The target was phosphoribosyl-ATP pyrophosphatase from Gammaproteobacteria.

Target sequence: MPGGRRAAVRQRRRLRPRDGLELQPEGTRRGGGDRVSNEGNGASADFLLELEAVIRSRAEAAPQESYTARLLGEGIQRVAQKFGEESVELALAAAAGDPRAVRAEAADVLYHLLVLLEGAGVSLAEVLEELRSRR

Starting nanobody, numbered sequentially along the chain: DVQLVESGGGLVQPGGSLRLSCAASGDIFSKYEMGWYRQAPGKQRELVATISPRGSIFYADSVKGRFTISRDNAKNTVYLQMNSLRPEDTAVYYCNALRFLGALESDDYWGQGTLVTVSS

Co-folded model of the target and the binder:
């Protein structure tokens, strides 16, 4: 029979990034990451396509190795709720008039939007074509 | 640092109830999403329920309507009330604290787990 089990607390762990494109967490190394000097207009657009590719690649990783893989593996309803939560944080930051928070929360929203699209089987290119088709 | 200590597991008959507790060290609920995960023998660990810093709650379909996650910020404790237990709920239940830090980084803590056995 199971004996009494003494509470032993597991140590924290950090998820480690890295496969495919080398993306940096916000506020770490590379001095502002791919926002390098405004980050030339074309480079910024290409970065969203690069981020989509990274997300697709990370979707194949083991969930314990990637937040992206874990979130997608937990299901589309979970992904959708996380996107909604980040969207609320962005709205609150905007209402508070905090540009630095708006920037950070908008980056989180963009990331989670791309994760949601991946889970739904919709590419960024398809979304852009939808926008382009509106007049 | 964050440490998570689960309690409340045990043996229960089908249809019964248990309440799991997870005591957290440190002031984490304003920044961390708290969650319960479970792992049955031979299966992958799966999400059961989460509660966000602002109180938004998610349940896996398999437990919705039977389990309730809640928290007590003053006690730094999160709970999982499990009602109408079934044999397929048998698993080790883990408390999790997760903070998204960016596209490639998150802060992630796990308790050591508490065993729940649902059996006649």
């Amino acid at each position: 029979m199971p004996g009494g089990r003494r509470a032993a607390v597991r140590q924290r762990r950090r998820l480690r990034p890295r496969d495919g494109l080398e993306l940096q967490p916000e506020g770490t190394r590379r001095g502002g990451g791919d926002r390098v000097s405004n980050e030339g207009n074309g480079a910024s657009a290409d970065f969203l396509l690069e981020l989509e590719a990274v997300i697709r690649s990370r979707a194949e990783a083991a969930p314990q190795e990637s937040y992206t893989a874990r979130l997608l593996g937990e299901g589309i309803q979970r992904v959708a709720q996380k996107f909604g939560e980040e969207s609320v944080e962005l709205a609150l930051a905007a209402a508070a008039g905090d540009p630095r928070a708006v920037r950070a929360e908008a980056a989180d929203v963009l990331y989670h939007l791309l994760v949601l699209l991946e889970g739904a089987g919709v590419s960024l290119a398809e979304v852009l074509e939808e926008l382009r088709s509106r007049r | 640092d964050v440490q998570l200590v689960e309690s409340g597991g045990g043996l229960v008959q089908p249809g019964g109830s248990l309440r799991l507790s997870c005591a957290a060290s440190g002031d984490i609920f304003s920044k961390y999403e708290m969650g319960w995960y479970r792992q049955a023998p031979g299966k992958q660990r799966e999400l059961v329920a989460t509660i966000s810093p602002r109180g938004s709650i998610f349940y896996a379909d398999s437990v919705k309507g039977r389990f309730t996650i809640s928290r007590d910020n003053a006690k730094n404790t999160v709970y999982l009330q499990m009602n109408s237990l079934r044999p397929e709920d048998t698993a080790v239940y883990y408390c999790n604290a997760l903070r998204f830090l960016g596209a490639l980084e998150s802060d992630d803590y796990w308790g050591q787990g508490t065993l729940v056995t649902v059996s006649s």

All the structures and binding changes described here were predicted by computer, not observed in an experiment.

## Mutant 1: Asp108 to Trp

What swapping the binder's Asp108 to Trp did, basically, was sharply reduce predicted binding. In the starting design, this CDR3 aspartate formed a salt bridge with the target's Arg70. Tryptophan removed the charge and added a bulky ring. Either could have hurt, but no reliable bound structure emerged to tell them apart. The starting sequence remained the working design.

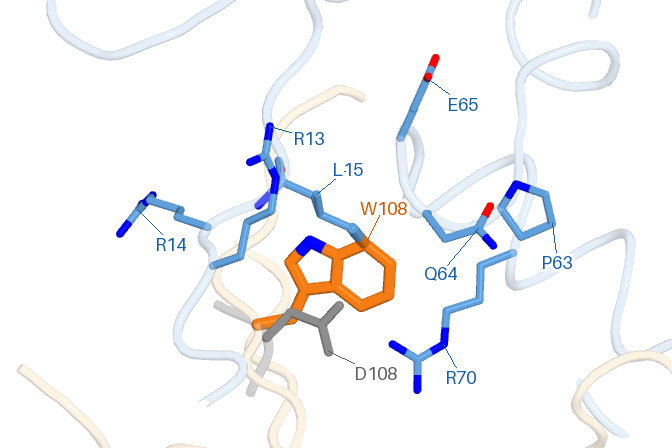
The binder's Asp108 to Trp near target Arg14, Gln64 and Arg70, with the old side chain gray, the new one orange and target residues blue. These views use one predicted model apiece and draw its polar contacts as dashes; only those that persist from model to model count as bonds in the text.

## Mutant 2: Phe58 to Glu

Owing to the swap of Phe58 to Glu in CDR2, the modelled complex weakened greatly. The phenylalanine had rested against the target's Gln77, Arg78 and Gln81. An acid beside an arginine looks sensible on paper, yet this mutant could not be placed on the target with confidence and was dropped. That stretch of helix probably suited a flat ring lying across its long side chains.

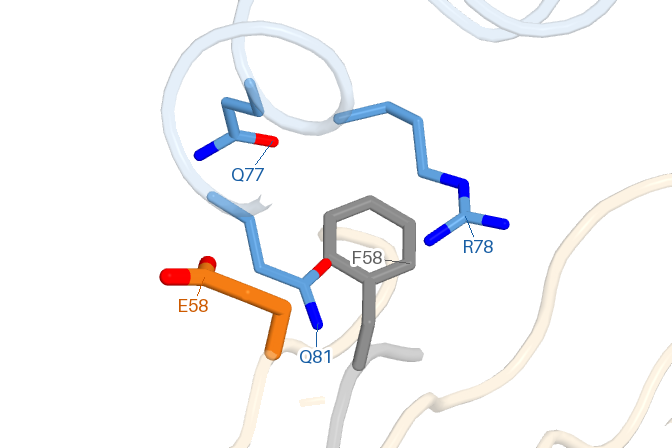
The binder's Phe58 to Glu beside target Gln77, Arg78 and Gln81.

## Mutant 3: Phe58 to Leu, Leu104 to Lys, Tyr109 to Phe

The mutant combining Phe58 to Leu, Leu104 to Lys and Tyr109 to Phe was predicted to bind more weakly than the working design. Leu58 kept the ring's neighbors, but the binder's nearby Ser56 lost contact with target Glu85, and its Ile57 lost a backbone hydrogen bond to target Gln81.

In CDR3, Lys104 only grazed target Arg58, whereas leucine had leaned on target Pro17. Phe109 gave up the tyrosine's faint contact with target Gln11 and Arg12. No single swap could be blamed, and none was kept.

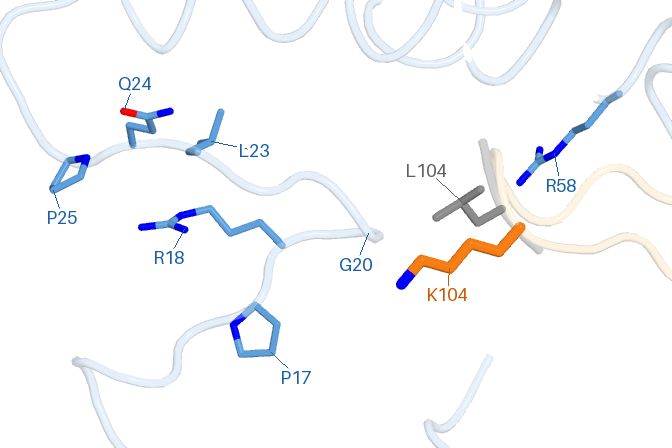
The binder's Leu104 to Lys, with target Pro17, Leu23 and Arg58.

## Mutant 4: Phe58 to His, Glu105 to Val

With Phe58 to His and Glu105 to Val engineered into the binder, the target was expected to find it a far looser partner. Histidine still met target Arg78 and Gln81, even hydrogen bonding to the latter, but lost Gln77. In CDR3, valine erased Glu105's salt bridge to target Arg14 and found no lasting contact of its own. The binder also shifted on the target, and the pair was discarded.

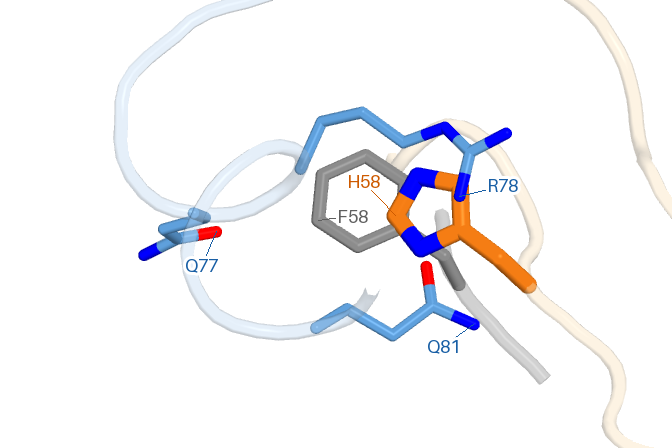
The binder's Phe58 to His next to target Gln77, Arg78 and Gln81.

## Mutant 5: Glu33 to Arg, Ser56 to Tyr, Phe58 to Tyr

What Glu33 to Arg, Ser56 to Tyr and Phe58 to Tyr did together was cut predicted binding severely. Glu33, in CDR1, had formed salt bridges with target Arg78 and Lys82, so reversing its charge plausibly brought repulsion. The tyrosines also added bulk where CDR2 had met target Gln81 and Glu85. Without a trustworthy bound structure, both explanations stayed guesses. The working design was unchanged.

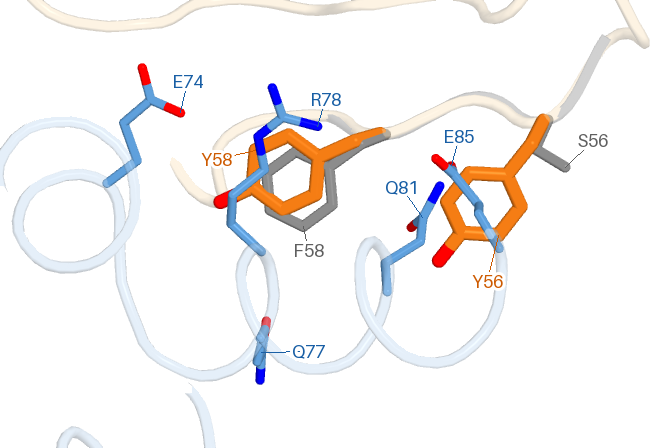
The binder's Phe58 to Tyr and Ser56 to Tyr, overlaid on the earlier design's pose near target Arg78, Gln81 and Glu85.

## Mutant 6: Thr50 to Leu, Phe100 to Tyr, Glu105 to Asp

Owing to Thr50 to Leu, Phe100 to Tyr and Glu105 to Asp, the predicted complex became much weaker. The binder's Phe100 had nestled among the target's Tyr67, Asp108, Tyr111 and His112, where an extra hydroxyl may not have fitted. Leucine enlarged a CDR2 residue that had just brushed target Arg78, and aspartate shortened the acid that had reached target Arg14. No dependable binding arrangement was found, and all three swaps were set aside.

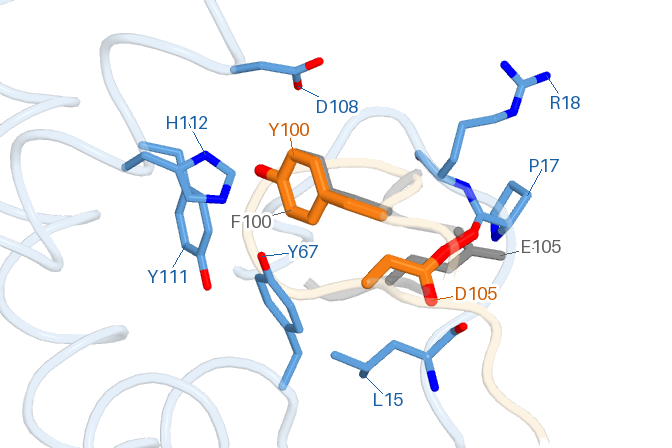
The binder's Phe100 to Tyr and Glu105 to Asp, with target Tyr67, Asp108, Tyr111 and His112.

## Mutant 7: Leu98 to Thr, Asp108 to Ile

The mutant carrying Leu98 to Thr and Asp108 to Ile was predicted to bind more strongly than the working design. Ile108 surrendered the salt bridge to target Arg70 and settled against target Ser66 and Tyr67. Thr98, also in CDR3, kept leucine's contact with that tyrosine and added a hydrogen bond to the arginine, perhaps making up for the lost bridge.

Elsewhere, the binder's Asp107 paired with target Arg12, and its Trp110 gained contact and a hydrogen bond with target Gln64. Both swaps entered the working design, their separate contributions unknown.

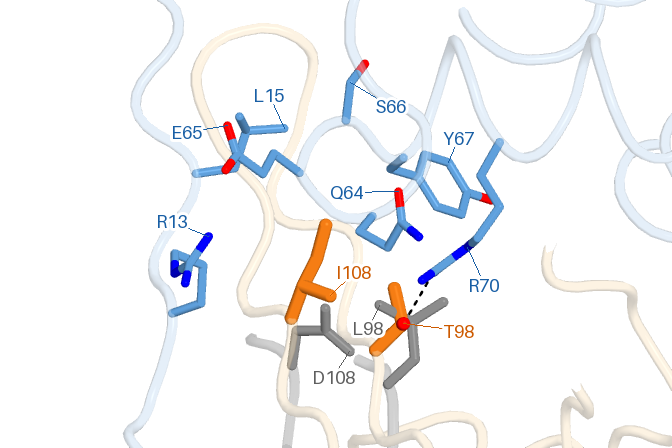
The binder's Asp108 to Ile and Leu98 to Thr near target Ser66, Tyr67 and Arg70.

## Mutant 8: Leu104 to Trp

With Leu104 to Trp built in, the binder was expected to be a tighter partner for the target. In the working design, leucine only skimmed target Leu15, Arg16 and Pro17. Tryptophan pressed against that stretch, hydrogen bonded to the Leu15 backbone and reached Phe47 and Leu51 on a target helix. Its broad ring probably covered hydrophobic surface that leucine could not. The swap was carried forward.

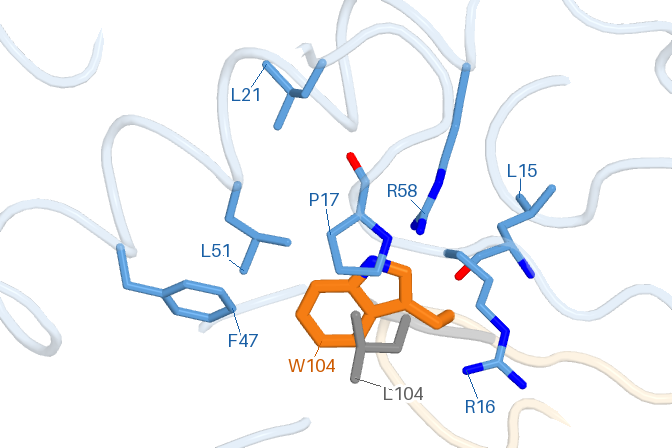
The binder's Leu104 to Trp among target Leu15, Pro17, Phe47 and Leu51.

## Mutant 9: Glu33 to Asp, Ala103 to Pro, Ile108 to Asp

The joint effect of Glu33 to Asp, Ala103 to Pro and Ile108 to Asp was, basically, to boost predicted binding. Asp33 kept the salt bridges to target Arg78 and Lys82, though it still sat near the like-charged Glu85. Pro103 preserved alanine's contact with target Tyr111 and its backbone hydrogen bond to target Arg58, while also reaching target Leu51 and possibly stiffening CDR3. The restored Asp108 recovered its bridge to target Arg70.

The binder's Ser56 gained hydrogen bonds to target Gln81 and Glu85, and its Thr50 closed on target Arg78, although its Trp110 let go of target Gln64 and Arg70. The three swaps joined the working design and shared the credit.

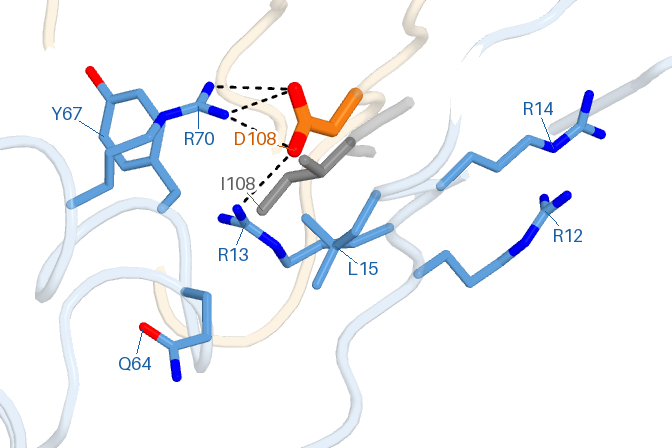
The binder's Ile108 to Asp near target Gln64, Tyr67 and Arg70.

## Mutant 10: Asp108 to Thr

Owing to the binder swap Asp108 to Thr, the modelled complex weakened. Threonine traded the salt bridge with target Arg70 for a backbone hydrogen bond with target Gln11. Further new contacts along the target's N-terminal stretch did not make up the difference. This lone swap suggested that the charge pair was useful even with Thr98 present, and aspartate stayed.

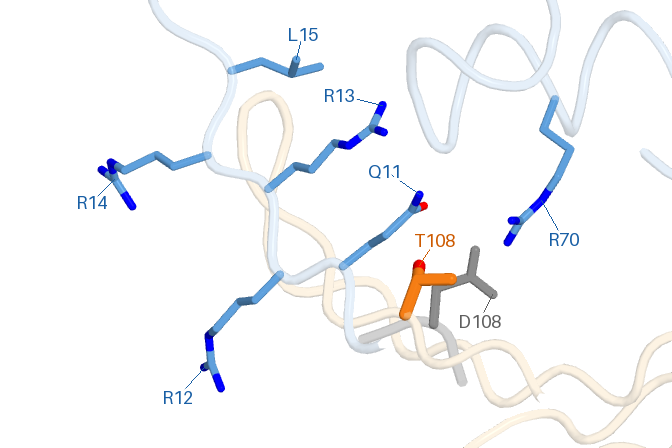
The binder's Asp108 to Thr, with target Gln11, Arg12 and Arg70.

## Mutant 11: Trp104 to Tyr, Ser106 to Asp

The mutant with Trp104 to Tyr and Ser106 to Asp showed predicted binding on par with the working design. Tyrosine left target Phe47 and Leu51, by now the tryptophan's main partners, for target Leu15, Pro17, Leu23 and Val54. Asp106 kept serine's contact with target Tyr67, hydrogen bonded to its backbone and added a salt bridge to target Arg13. Gains and losses may have cancelled, and neither swap was adopted.

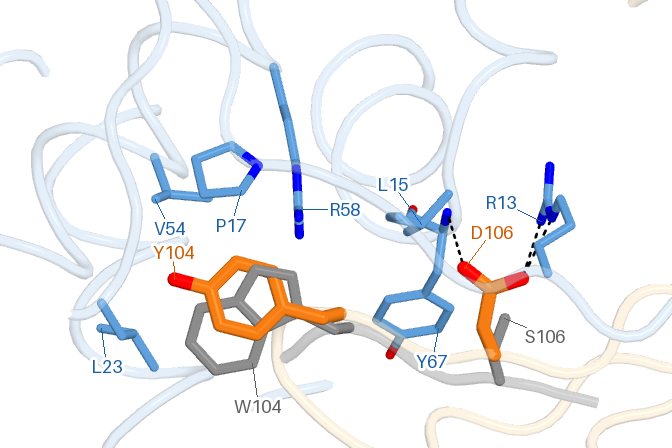
The binder's Trp104 to Tyr and Ser106 to Asp, with target Arg13, Leu15, Val54 and Tyr67.

## Mutant 12: Pro103 to Ser, Ser106 to Ile

Given Pro103 to Ser and Ser106 to Ile, the binder was predicted to be a much looser partner. Ser103 lost proline's hold on target Leu51 and Tyr111, along with the backbone hydrogen bond to target Arg58. Ile106 still touched target Tyr67, but the binder moved and its Thr98 slipped off that ring. Losing the proline was a plausible cause, though it was not tested alone. Both swaps were dropped.

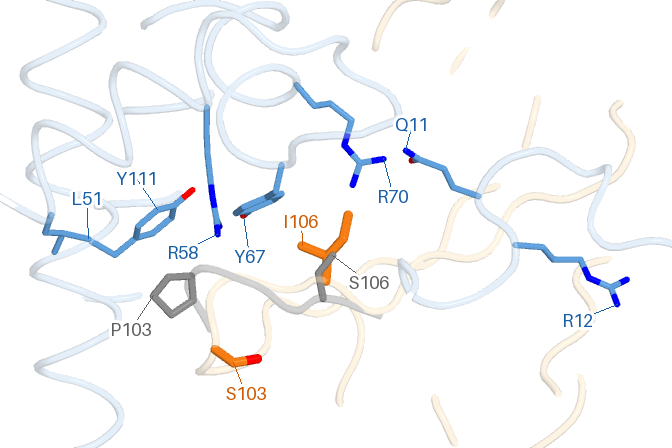
The binder's Ser106 to Ile and Pro103 to Ser, with target Leu51, Arg58, Tyr67 and Tyr111.

## Mutant 13: Trp104 to Ile

What Trp104 to Ile did was lower predicted binding. Isoleucine lost target Phe47 and Leu51, making only glancing contact with target Arg58 as the binder changed position. Like leucine, it was hydrophobic yet fell short of tryptophan, suggesting that this site rewarded a large aromatic ring. The working design kept Trp104.

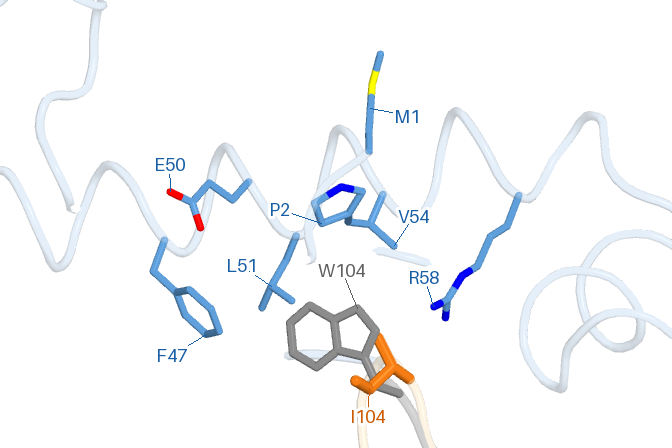
The binder's Trp104 to Ile, with target Phe47, Leu51, Val54 and Arg58.

## Mutant 14: Tyr109 to Met

After the swap of Tyr109 to Met, the modelled complex held together about as well as before. This tyrosine at the end of CDR3 had no consistent target contact, and methionine merely brushed target Ala8. There was apparently little to gain or lose here, and tyrosine remained.

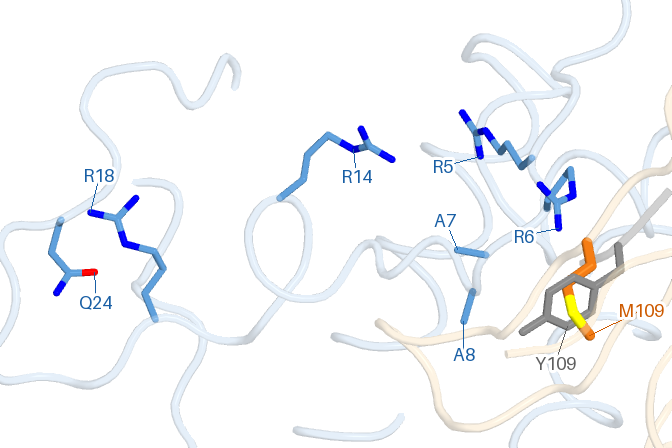
The binder's Tyr109 to Met, with target Ala7, Ala8 and Arg14.

## Mutant 15: Ser56 to Asp

The Ser56 to Asp mutant was expected to bind about as well as the working design. Aspartate lost serine's hydrogen bonds to target Gln81 and Glu85 and put a negative charge beside the latter. Those local changes did not explain the even result, though new contacts from binder Asp1 to target Arg10 and binder Trp110 to target Arg70 may have compensated. The swap was not kept.

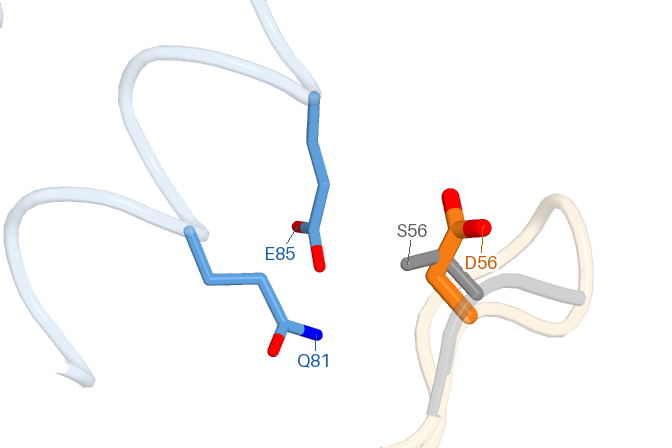
The binder's Ser56 to Asp beside target Gln81 and Glu85.

## The final design

The best design overall was mutant 9: DVQLVESGGGLVQPGGSLRLSCAASGDIFSKYDMGWYRQAPGKQRELVATISPRGSIFYADSVKGRFTISRDNAKNTVYLQMNSLRPEDTAVYYCNATRFLGPWESDDYWGQGTLVTVSS

It differed from the start by Glu33 to Asp, Leu98 to Thr, Ala103 to Pro and Leu104 to Trp. Its predicted binding was far stronger, and its interface was modelled with confidence.

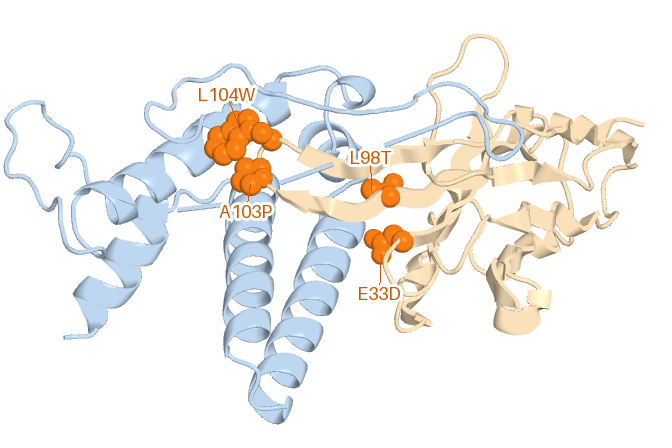
The whole final complex, with the target pale blue, the binder pale orange and the side chains that differ from the start as orange spheres.

## What this target wants

The predictions favored acids facing the target's basic residues: binder position 33 against Arg78 and Lys82, and binder position 108 against Arg70, which the binder's Thr98 also hydrogen bonded. Isoleucine was workable at 108 when it arrived with Thr98, but threonine and tryptophan each fared worse than aspartate.

They also favored rings against the target's helices. The binder's Phe58 covered target Gln77, Arg78 and Gln81, and its Phe100 sat among target Tyr67, Tyr111 and His112. Its Pro103 and Trp104 met the hydrophobic patch around target Leu51. Position 104 had the clearest support from single swaps, with tryptophan beating both leucine and isoleucine, while tyrosine kept pace when paired with Asp106. Binder positions 56 and 109 each tolerated a lone swap.

The predictions argued against an acid at binder position 58 or a smaller aliphatic side chain at 104. More tentatively, since these swaps came in groups, they discouraged a positive charge at 33, other replacements for Phe58, and disturbing Phe100 or Pro103.